Interviewer: The target is a 1,4-dihydroxy-2-naphthoyl-CoA hydrolase from Chlamydiia: MFLLGIEAMSFIYERIIRVQDTDATGVLYFANQLQISLEAFEEFMRMSGFSLTQMVEQRNFLLPIVHSEADYFLPITIGERVEVALNFTRIGTTSFTYSTELKREGELIGTASIVHVVYCPKRKQSQPIPEKLKSIIYKGEEK

The starting binder is a nanobody: DVQLVESGGGLVQPGGSLRLSCAASESIPSTQNMAWYRQGPGEQRELVAVIKSRDKGVYADSVKGRFTISRDNAKNMVYLLMSNLRPEDTAVYYCNRIFHDPWGQGTQVTVSS

Backbone model:
């Protein structure tokens, strides 16, 4: 109701770039673009009611990353705010992909794409995405 | 090296549409990001849209939902379809590879206000 007039929206994670995120020149270190994208995923999961802590403790399944990629369009520096728009761009039987667009005040900074596999440590192989997890991922699916 | 020539600019009324073209002098690797930039009067050049191979384009917030970037690797072409144009879209539009020099002459887009 209070969101009338807003189009279907990606999940947005906001983040201030800190010294620890940068290289010696004060520019975001290339690997940390992936780290910030993973932060967006974890925050999406937390806000959707999925406990990563319980997943690790129960050891029913794990979510290893098996592929990642990033593109870099503009540098971003200490103290600047980045907005990370997250969408799930591919949902397979045993794996899923989310993609992020990183922006500074609406300006494109870069992108990332990360692939997780649902892994059963007991059987030492992949398994189908559990229904609870799948329902959460579909809420973040790119339209 | 690779030369990029922009075309398709012009004068258009608010709400109008325009398609910009970018012709490359030789093939550009499908893994190379291609981009459209624009520069308004007295402004810095800004990144508007980016596309890698045939992947989905990504857009600055100011144009998302109104502009569509595409490429035709067989013809060495990159396009920008602009819809619902606004006076603030008035600029010289350039295509280029990310972080590459030099720039072409660009193509002027003027949205009357």
């Amino acid at each position: 109701m209070f969101l009338l007039g807003i189009e279907a929206m990606s999940f947005i994670y906001e983040r201030i770039i800190r010294v620890q995120d940068t290289d010696a020149t004060g520019v975001l270190y290339f690997a940390n673009q992936l780290q910030i994208s993973l932060e967006a995923f974890e925050e999406f999961m937390r806000m959707s009611g999925f406990s990563l802590t319980q997943m690790v403790e129960q050891r029913n399944f794990l979510l290893p990353i098996v592929h990642s990629e990033a593109d870099y369009f503009l540098p971003i520096t200490i103290g600047e705010r980045v907005e990370v728009a997250l969408n799930f761009t591919r949902i397979g039987t045993t794996s899923f992909t989310y993609s992020t667009e990183l922006k500074r005040e609406g300006e494109l900074i870069g992108t990332a794409s990360i692939v997780h596999v649902v892994y059963c440590p007991k059987r030492k192989q992949s398994q189908p995405i559990p229904e609870k997890l799948k329902s959460i991922i579909y809420k973040g699916e790119e339209k | 090296d690779v030369q990029l020539v922009e075309s398709g600019g012009g004068l258009v009324q608010p709400g109008g549409s325009l398609r910009l073209s970018c012709a490359a002098s030789e093939s550009i690797p499908s893994t190379q990001n291609m981009a459209w930039y624009r520069q308004g009067p007295g402004e810095q050049r800004e990144l508007v849209a980016v596309i890698k191979s045939r992947d989905k384009g990504v857009y600055a917030d100011s144009v998302k939902g109104r502009f569509t970037i595409s490429r035709d690797n067989a013809k060495n072409m990159v396009y920008l379809l602009m819809s619902n144009l606004r006076p603030e879209d008035t600029a010289v539009y350039y295509c280029n590879r990310i972080f590459h020099d030099p720039w072409g002459q660009g193509t002027q887009v003027t949205v009357s206000s």

With both chains numbered sequentially, rather than by an antibody scheme, where do they meet?

Designer: On a patch of target strands and loops. The binder's Leu47, Val50, Val58, Ile98 and Phe99 surround the target's Phe73, while its Asn33 and Lys52 bond to the target's Asp71. Binder residues 56 to 64, in the CDR2 loop and adjoining framework, reach the target's Glu101, Lys103 and Glu142. Every structure and outcome here is computed, not measured.

Interviewer: The first trial puts isoleucine in place of the binder's Tyr59, in CDR2.

Designer: Predicted affinity decreases, so the starting design stays. Tyr59 makes a backbone hydrogen bond to the target's Lys103. Isoleucine could in principle do likewise, so that contact doesn't explain why the variant has no reliable pose.

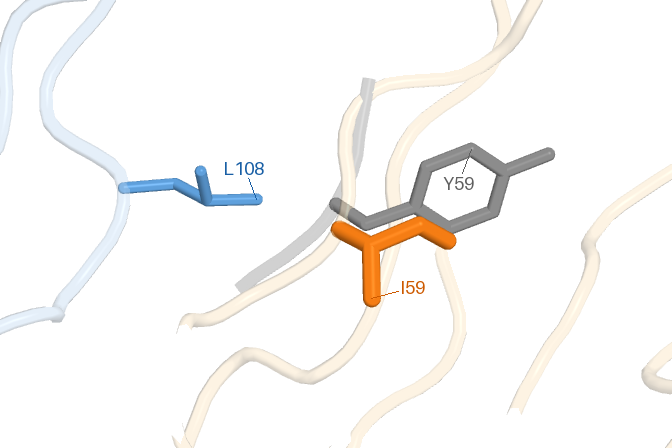
Isoleucine replacing Tyr59 near the target's Leu108, with old side chains gray, new ones orange and target residues blue. These views use one predicted model apiece and draw its polar contacts as dashes; the description keeps to bonds found in a majority of the models.

Interviewer: What about arginine in place of Asn33, in CDR1, with valine in place of Tyr59?

Designer: That comes out far behind in the prediction, with no dependable placement. Arginine may be too long for the spot where Asn33 hydrogen-bonds to the target's Asp71, but either substitution could be responsible.

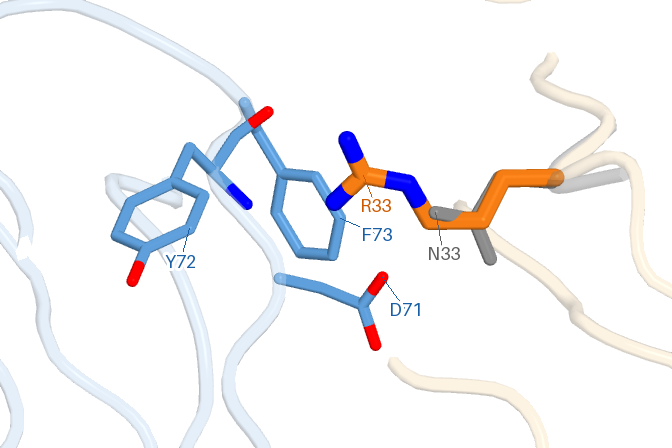
Arginine replacing Asn33, overlaid on the earlier pose by the target's Asp71, Tyr72 and Phe73.

Interviewer: And arginine in place of Lys56, in CDR2?

Designer: Predicted affinity is about the same, and lysine stays. Arginine keeps the salt bridge to the target's Glu142, though not the packing against it, so either positive side chain seems to serve.

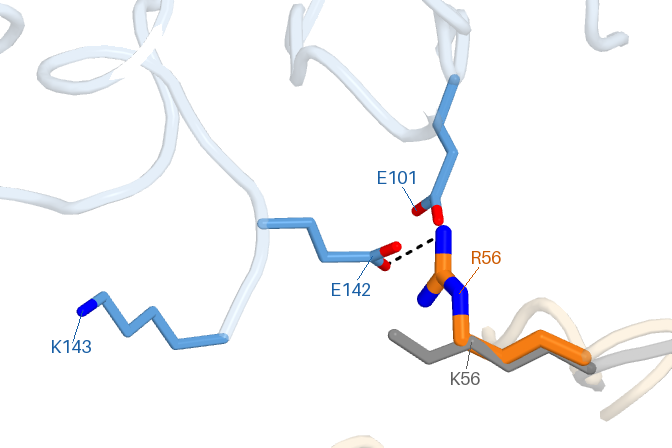
Arginine replacing Lys56, with the target's Glu101, Glu142 and Lys143.

Interviewer: Next come isoleucine in place of Lys52, arginine of Ser53 and alanine of Gly57 in CDR2, plus tyrosine of His100 in CDR3.

Designer: By the model, this is much less likely to bind, and its pose is uncertain. Of these binder residues, only Lys52 has a steady contact, a salt bridge to the target's Asp71. Isoleucine cannot make one, a plausible but unisolated cause.

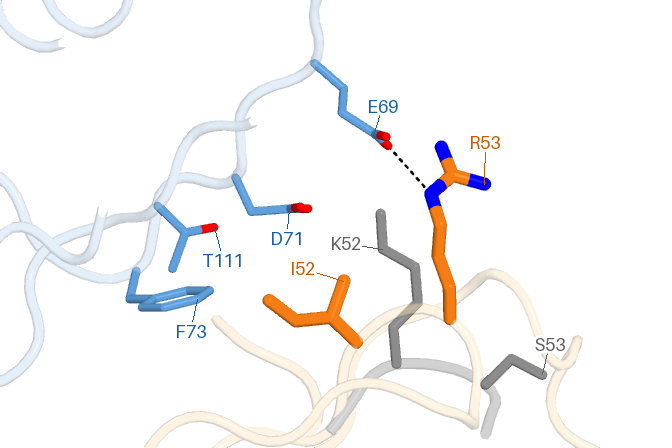
Isoleucine replacing Lys52 and arginine replacing Ser53, with the target's Glu69, Asp71, Phe73 and Thr111.

Interviewer: How about isoleucine in place of Phe99, in CDR3?

Designer: It falls behind in the prediction and lacks a trustworthy pose. Phe99 rests against the target's Phe73, and a branched hydrophobic side chain apparently cannot stand in for that ring.

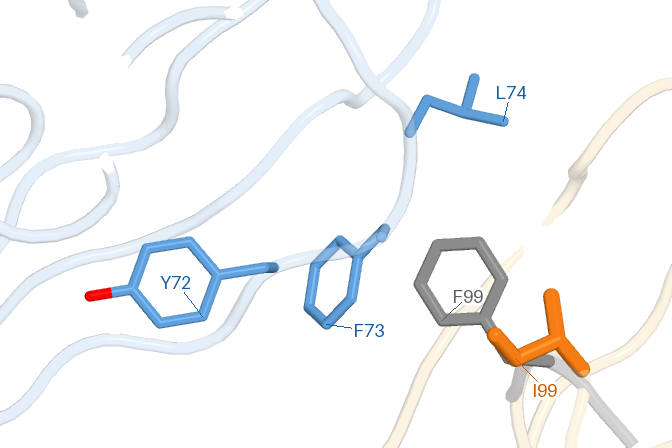
Isoleucine replacing Phe99, beside the target's Tyr72, Phe73 and Leu74.

Interviewer: Take glycine in place of Asn33, valine of Lys52, threonine of Val58 and tryptophan of Phe99.

Designer: Predicted affinity decreases sharply, and no clear pose emerges. Both side chains that bond to the target's Asp71 are removed, and two that touch its Phe73 are altered, so blame cannot be assigned.

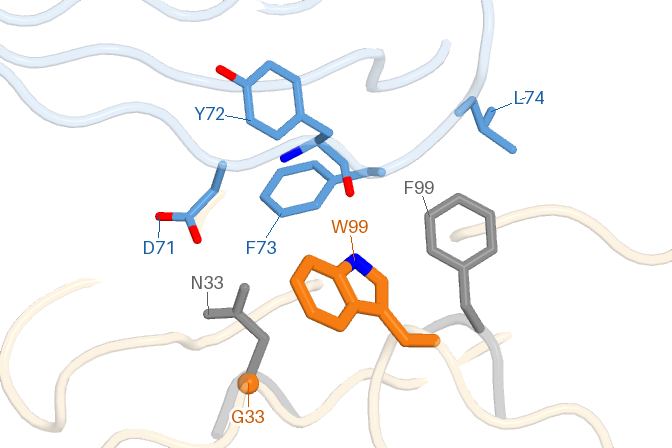
Tryptophan replacing Phe99 and glycine replacing Asn33, overlaid on the earlier pose by target residues 71 to 74.

Interviewer: What happens with arginine in place of Ser53 and asparagine in place of Phe99?

Designer: The pair comes out ahead in the prediction and becomes the best design so far. Where serine has no steady contact, arginine reaches the target's Glu69 for a salt bridge. Asparagine trades packing on the target's Phe73 for a hydrogen bond to its backbone. Either or both may help.

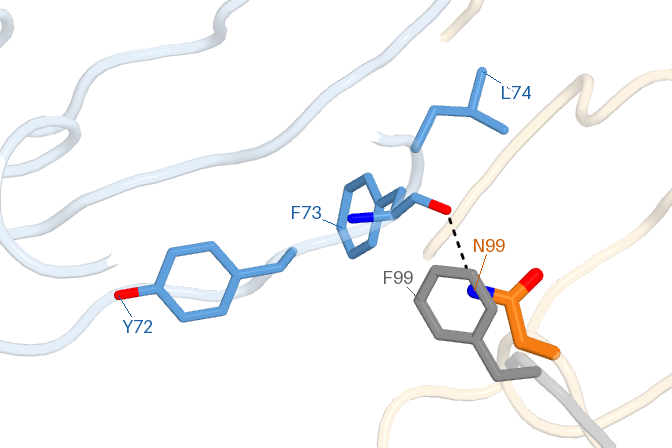
Asparagine replacing Phe99, with the target's Tyr72, Phe73 and Leu74.

Interviewer: On that design, what does tyrosine in place of Val50, in CDR2, do?

Designer: It makes the binder far less likely to bind, by the model. Valine lies against the target's Phe73, and with tyrosine there is no convincing pose, probably because a large ring crowds that space.

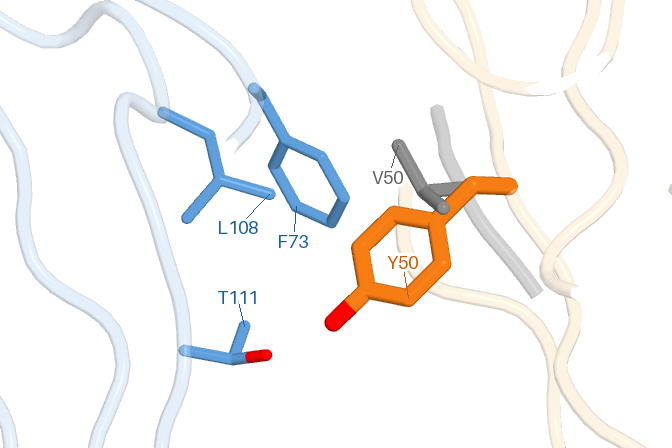
Tyrosine replacing Val50, with the target's Phe73, Leu108 and Thr111.

Interviewer: And valine in place of Asn33?

Designer: Predicted affinity increases, making this the best design so far. The hydrogen bond to the target's Asp71 gives way to packing on both Asp71 and Phe73, so a compact hydrophobic group seems to suit the spot better. The binder's Val50 and Lys52 also gain packing, on the target's Leu108 and Asp71 respectively, while its Asp61 loses packing on the target's Lys103.

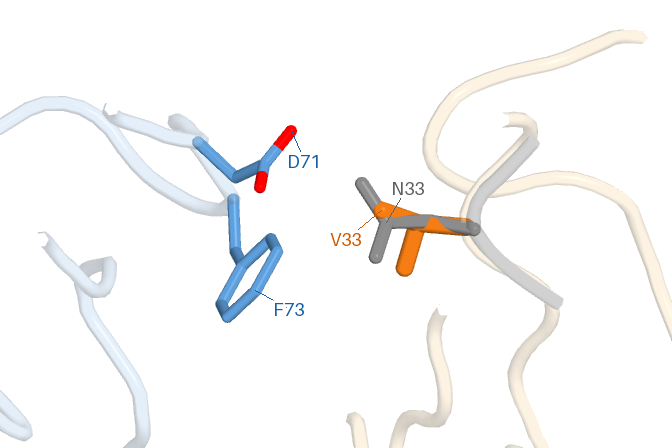
Valine replacing Asn33, beside the target's Asp71 and Phe73.

Interviewer: Now histidine in place of Val33, alanine of Lys56, phenylalanine of Tyr59 and methionine of Ile98, in CDR3.

Designer: The prediction puts this well behind, without a credible pose. Histidine and methionine reshape the surface against the target's Phe73, and alanine cannot form the salt bridge to its Glu142. Any of these could matter.

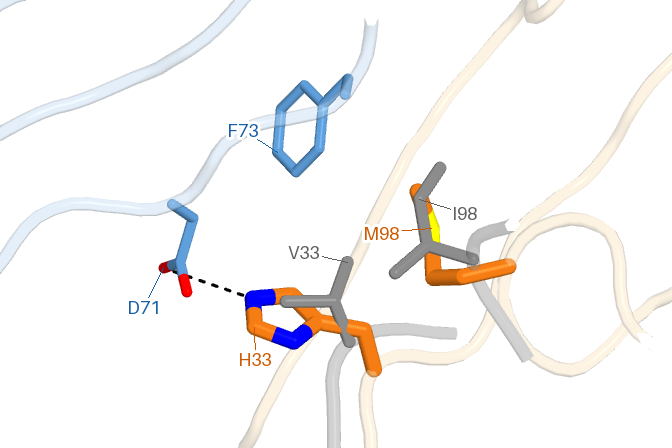
Histidine replacing Val33 and methionine replacing Ile98, with the target's Asp71 and Phe73.

Interviewer: What about phenylalanine in place of Asn99, restoring the original residue?

Designer: Predicted affinity decreases greatly. The ring packs against the target's Tyr72 and Phe73, but the hydrogen bond to the Phe73 backbone goes, and the binder's Val33 loses its packing on the target's Asp71. This lone substitution shows that asparagine matters in this design, probably through that bond.

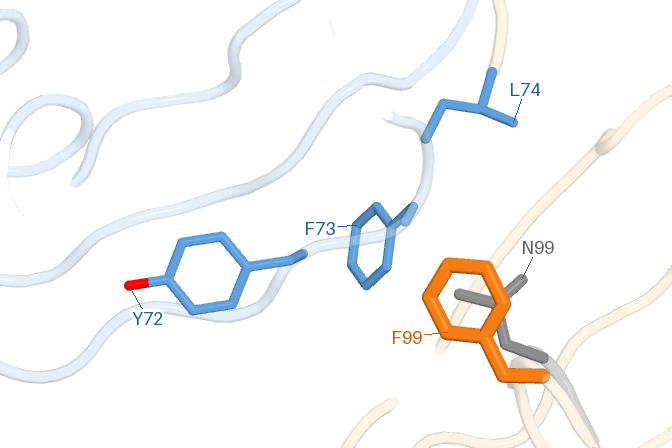
Phenylalanine replacing Asn99, with the target's Tyr72, Phe73 and Leu74.

Interviewer: Then serine in place of Thr31, in CDR1, and alanine in place of Val58?

Designer: They come out about level in the prediction and are not kept. Binder position 31 has no steady contact either way. Alanine still touches the target's Glu101 and Leu108 but not Thr111, and the binder's Leu47 loses contact with Leu108. That packing appears dispensable.

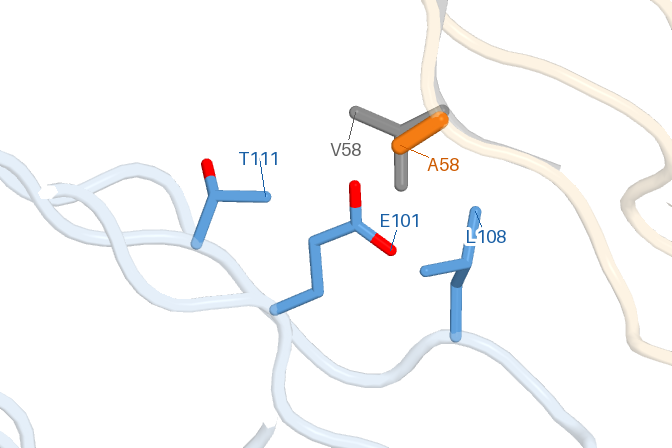
Alanine replacing Val58, with the target's Glu101, Leu108 and Thr111.

Interviewer: How do methionine in place of Lys52 and valine in place of Ile98 fare?

Designer: The model finds that variant much less likely to bind. Lys52 by now forms salt bridges with the target's Glu69 and Asp71, while methionine only packs, on Asp71, Phe73 and Thr111. The binder's Arg53 picks up Asp71, but its Val33 loses both contacts. Val98 still touches Phe73, so the missing charge is the likelier cause.

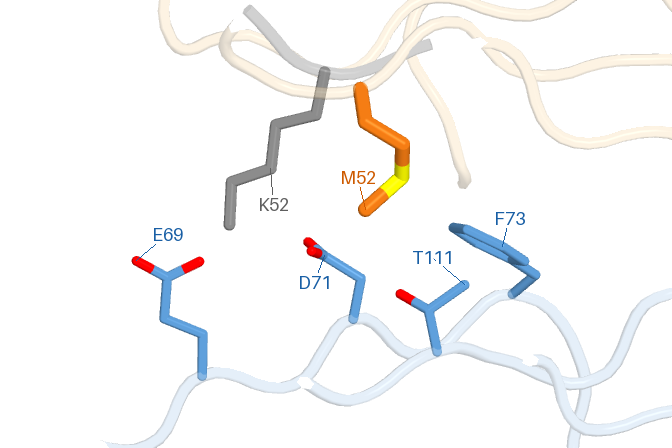
Methionine replacing Lys52, with the target's Glu69, Asp71, Phe73 and Thr111.

Interviewer: Consider leucine in place of Val33, isoleucine of Val50, glutamate of Lys52 and alanine of Lys56.

Designer: Predicted affinity decreases steeply, and the pose is unresolved. Glutamate would put negative charge beside the target's Glu69 and Asp71, alanine forfeits the bridge to its Glu142, and the two larger side chains may crowd its Phe73. These effects cannot be separated.

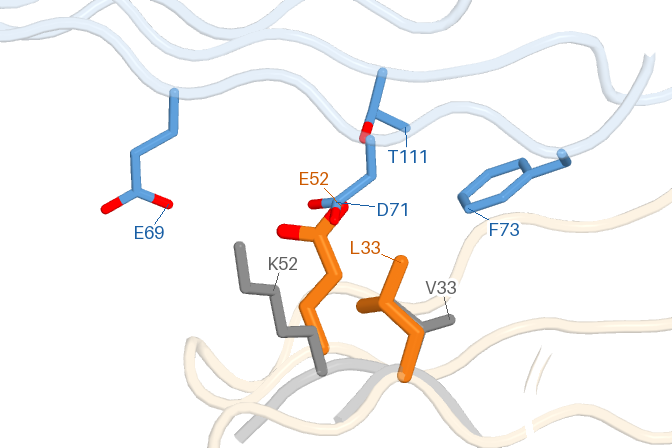
Glutamate replacing Lys52 and leucine replacing Val33, overlaid on the earlier pose by the target's Glu69, Asp71, Phe73 and Thr111.

Interviewer: And serine in place of Thr31, arginine of Lys56, serine of Val58 and valine of Ile98?

Designer: This is more likely to bind, by the model, and all four enter the best design so far. Ser58 adds a hydrogen bond to the target's Glu101, though it no longer touches Thr111. Arg56 exchanges the salt bridge to the target's Glu142 for a hydrogen bond to the Lys143 backbone, and packs on both. Val98 stays against the target's Phe73, and Ser31 has no steady contact. The new bonds may explain the gain, but neither is isolated.

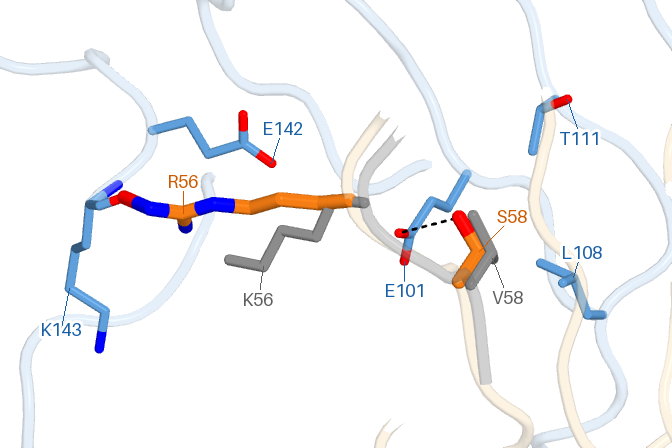
Serine replacing Val58 and arginine replacing Lys56, with the target's Glu101, Leu108, Thr111, Glu142 and Lys143.

Interviewer: Next, lysine in place of Arg56, glutamate of Gly57, phenylalanine of Tyr59 and glycine of Asn99.

Designer: It lands far behind in the prediction. The binder shifts, Lys56 and Gly99 have no steady contacts, and Lys52 loses both salt bridges. Phe59 keeps the backbone bond to the target's Lys103, and Glu57, like glycine, only grazes the target's Glu101. Losing the anchors at 56 and 99 may be what lets the binder move.

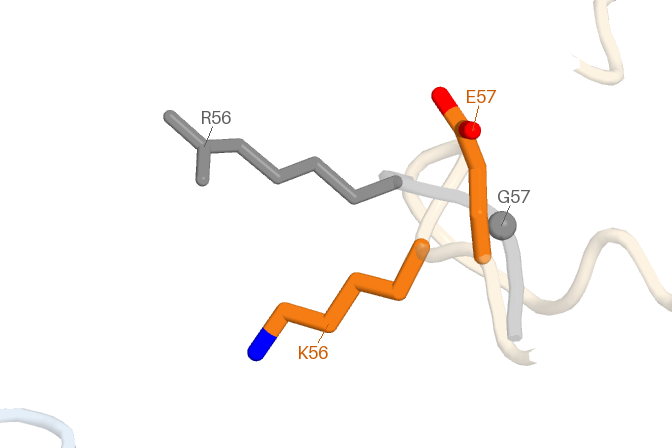
Lysine replacing Arg56 and glutamate replacing Gly57, with the two designs superimposed.

Interviewer: What of lysine in place of Arg53 and glutamine in place of Asn99?

Designer: There is a large decrease in predicted affinity. Lysine preserves the salt bridge to the target's Glu69. Asn99, however, now bonds to the backbone of the target's Tyr72 and Phe73, and glutamine holds neither. Its extra carbon may misplace the amide.

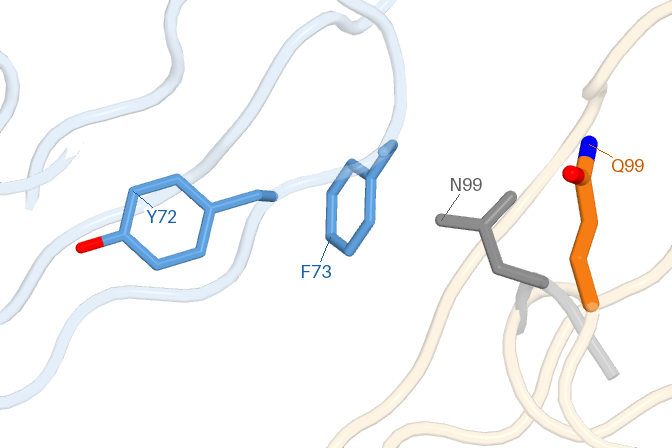
Glutamine replacing Asn99, beside the target's Tyr72 and Phe73.

Interviewer: And arginine in place of Tyr59, with histidine in place of Asn99?

Designer: By the model, that is far less likely to bind. Histidine keeps the bond to the target's Tyr72 but merely packs on Phe73. Arg59 retains the backbone bond to the target's Lys103, yet the binder's Lys64 loses its salt bridge to the target's Glu101. Either substitution could be at fault.

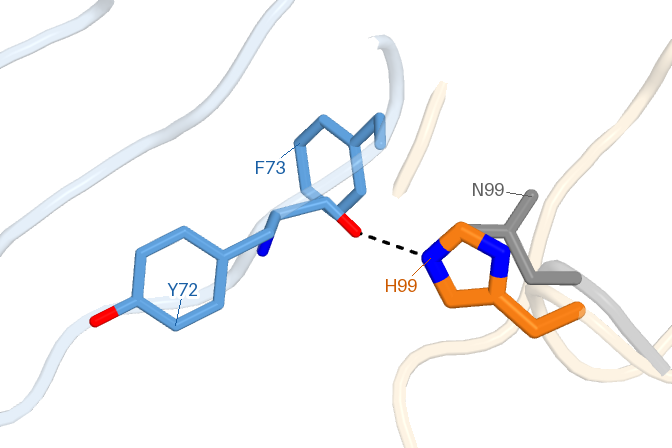
Histidine replacing Asn99, beside the target's Tyr72 and Phe73.

Interviewer: Which design is best overall?

Designer: The one carrying Ser31, Val33, Arg53, Arg56, Ser58, Val98 and Asn99. It comes out far ahead of the start in the prediction, with a confidently modelled interface: DVQLVESGGGLVQPGGSLRLSCAASESIPSSQVMAWYRQGPGEQRELVAVIKRRDRGSYADSVKGRFTISRDNAKNMVYLLMSNLRPEDTAVYYCNRVNHDPWGQGTQVTVSS

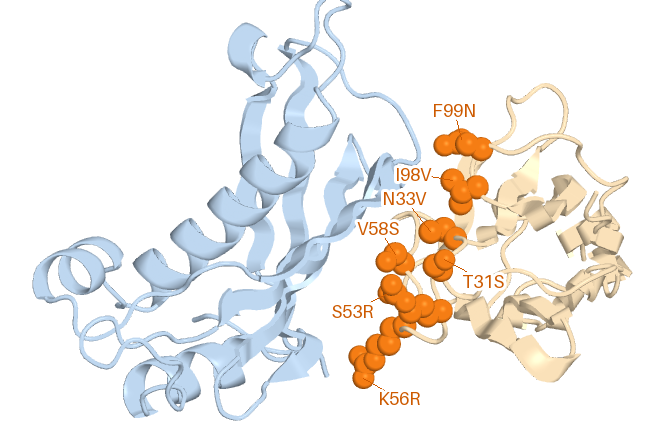
The final complex, with the target pale blue, the binder pale orange and side chains that differ from the start as orange spheres.

Interviewer: So what does this target want from a binder?

Designer: The predictions favor modest hydrophobic side chains around the target's Phe73, from the binder's Val33, Leu47, Val50 and Val98, with Asn99 bonding to the backbone of the target's Tyr72 and Phe73. They favor positive charge at binder positions 52 and 53, facing the target's Glu69 and Asp71. Further along, the binder's Arg56 holds the target's tail, its Ser58 and Lys64 meet the target's Glu101, and its Tyr59 and Asp61 meet the target's Lys103.

They disfavor tyrosine at binder position 50, isoleucine at 59 and a return to phenylalanine at 99. Every variant that gives up Lys52 or Asn99 falls far behind in the prediction, although most carry other substitutions too.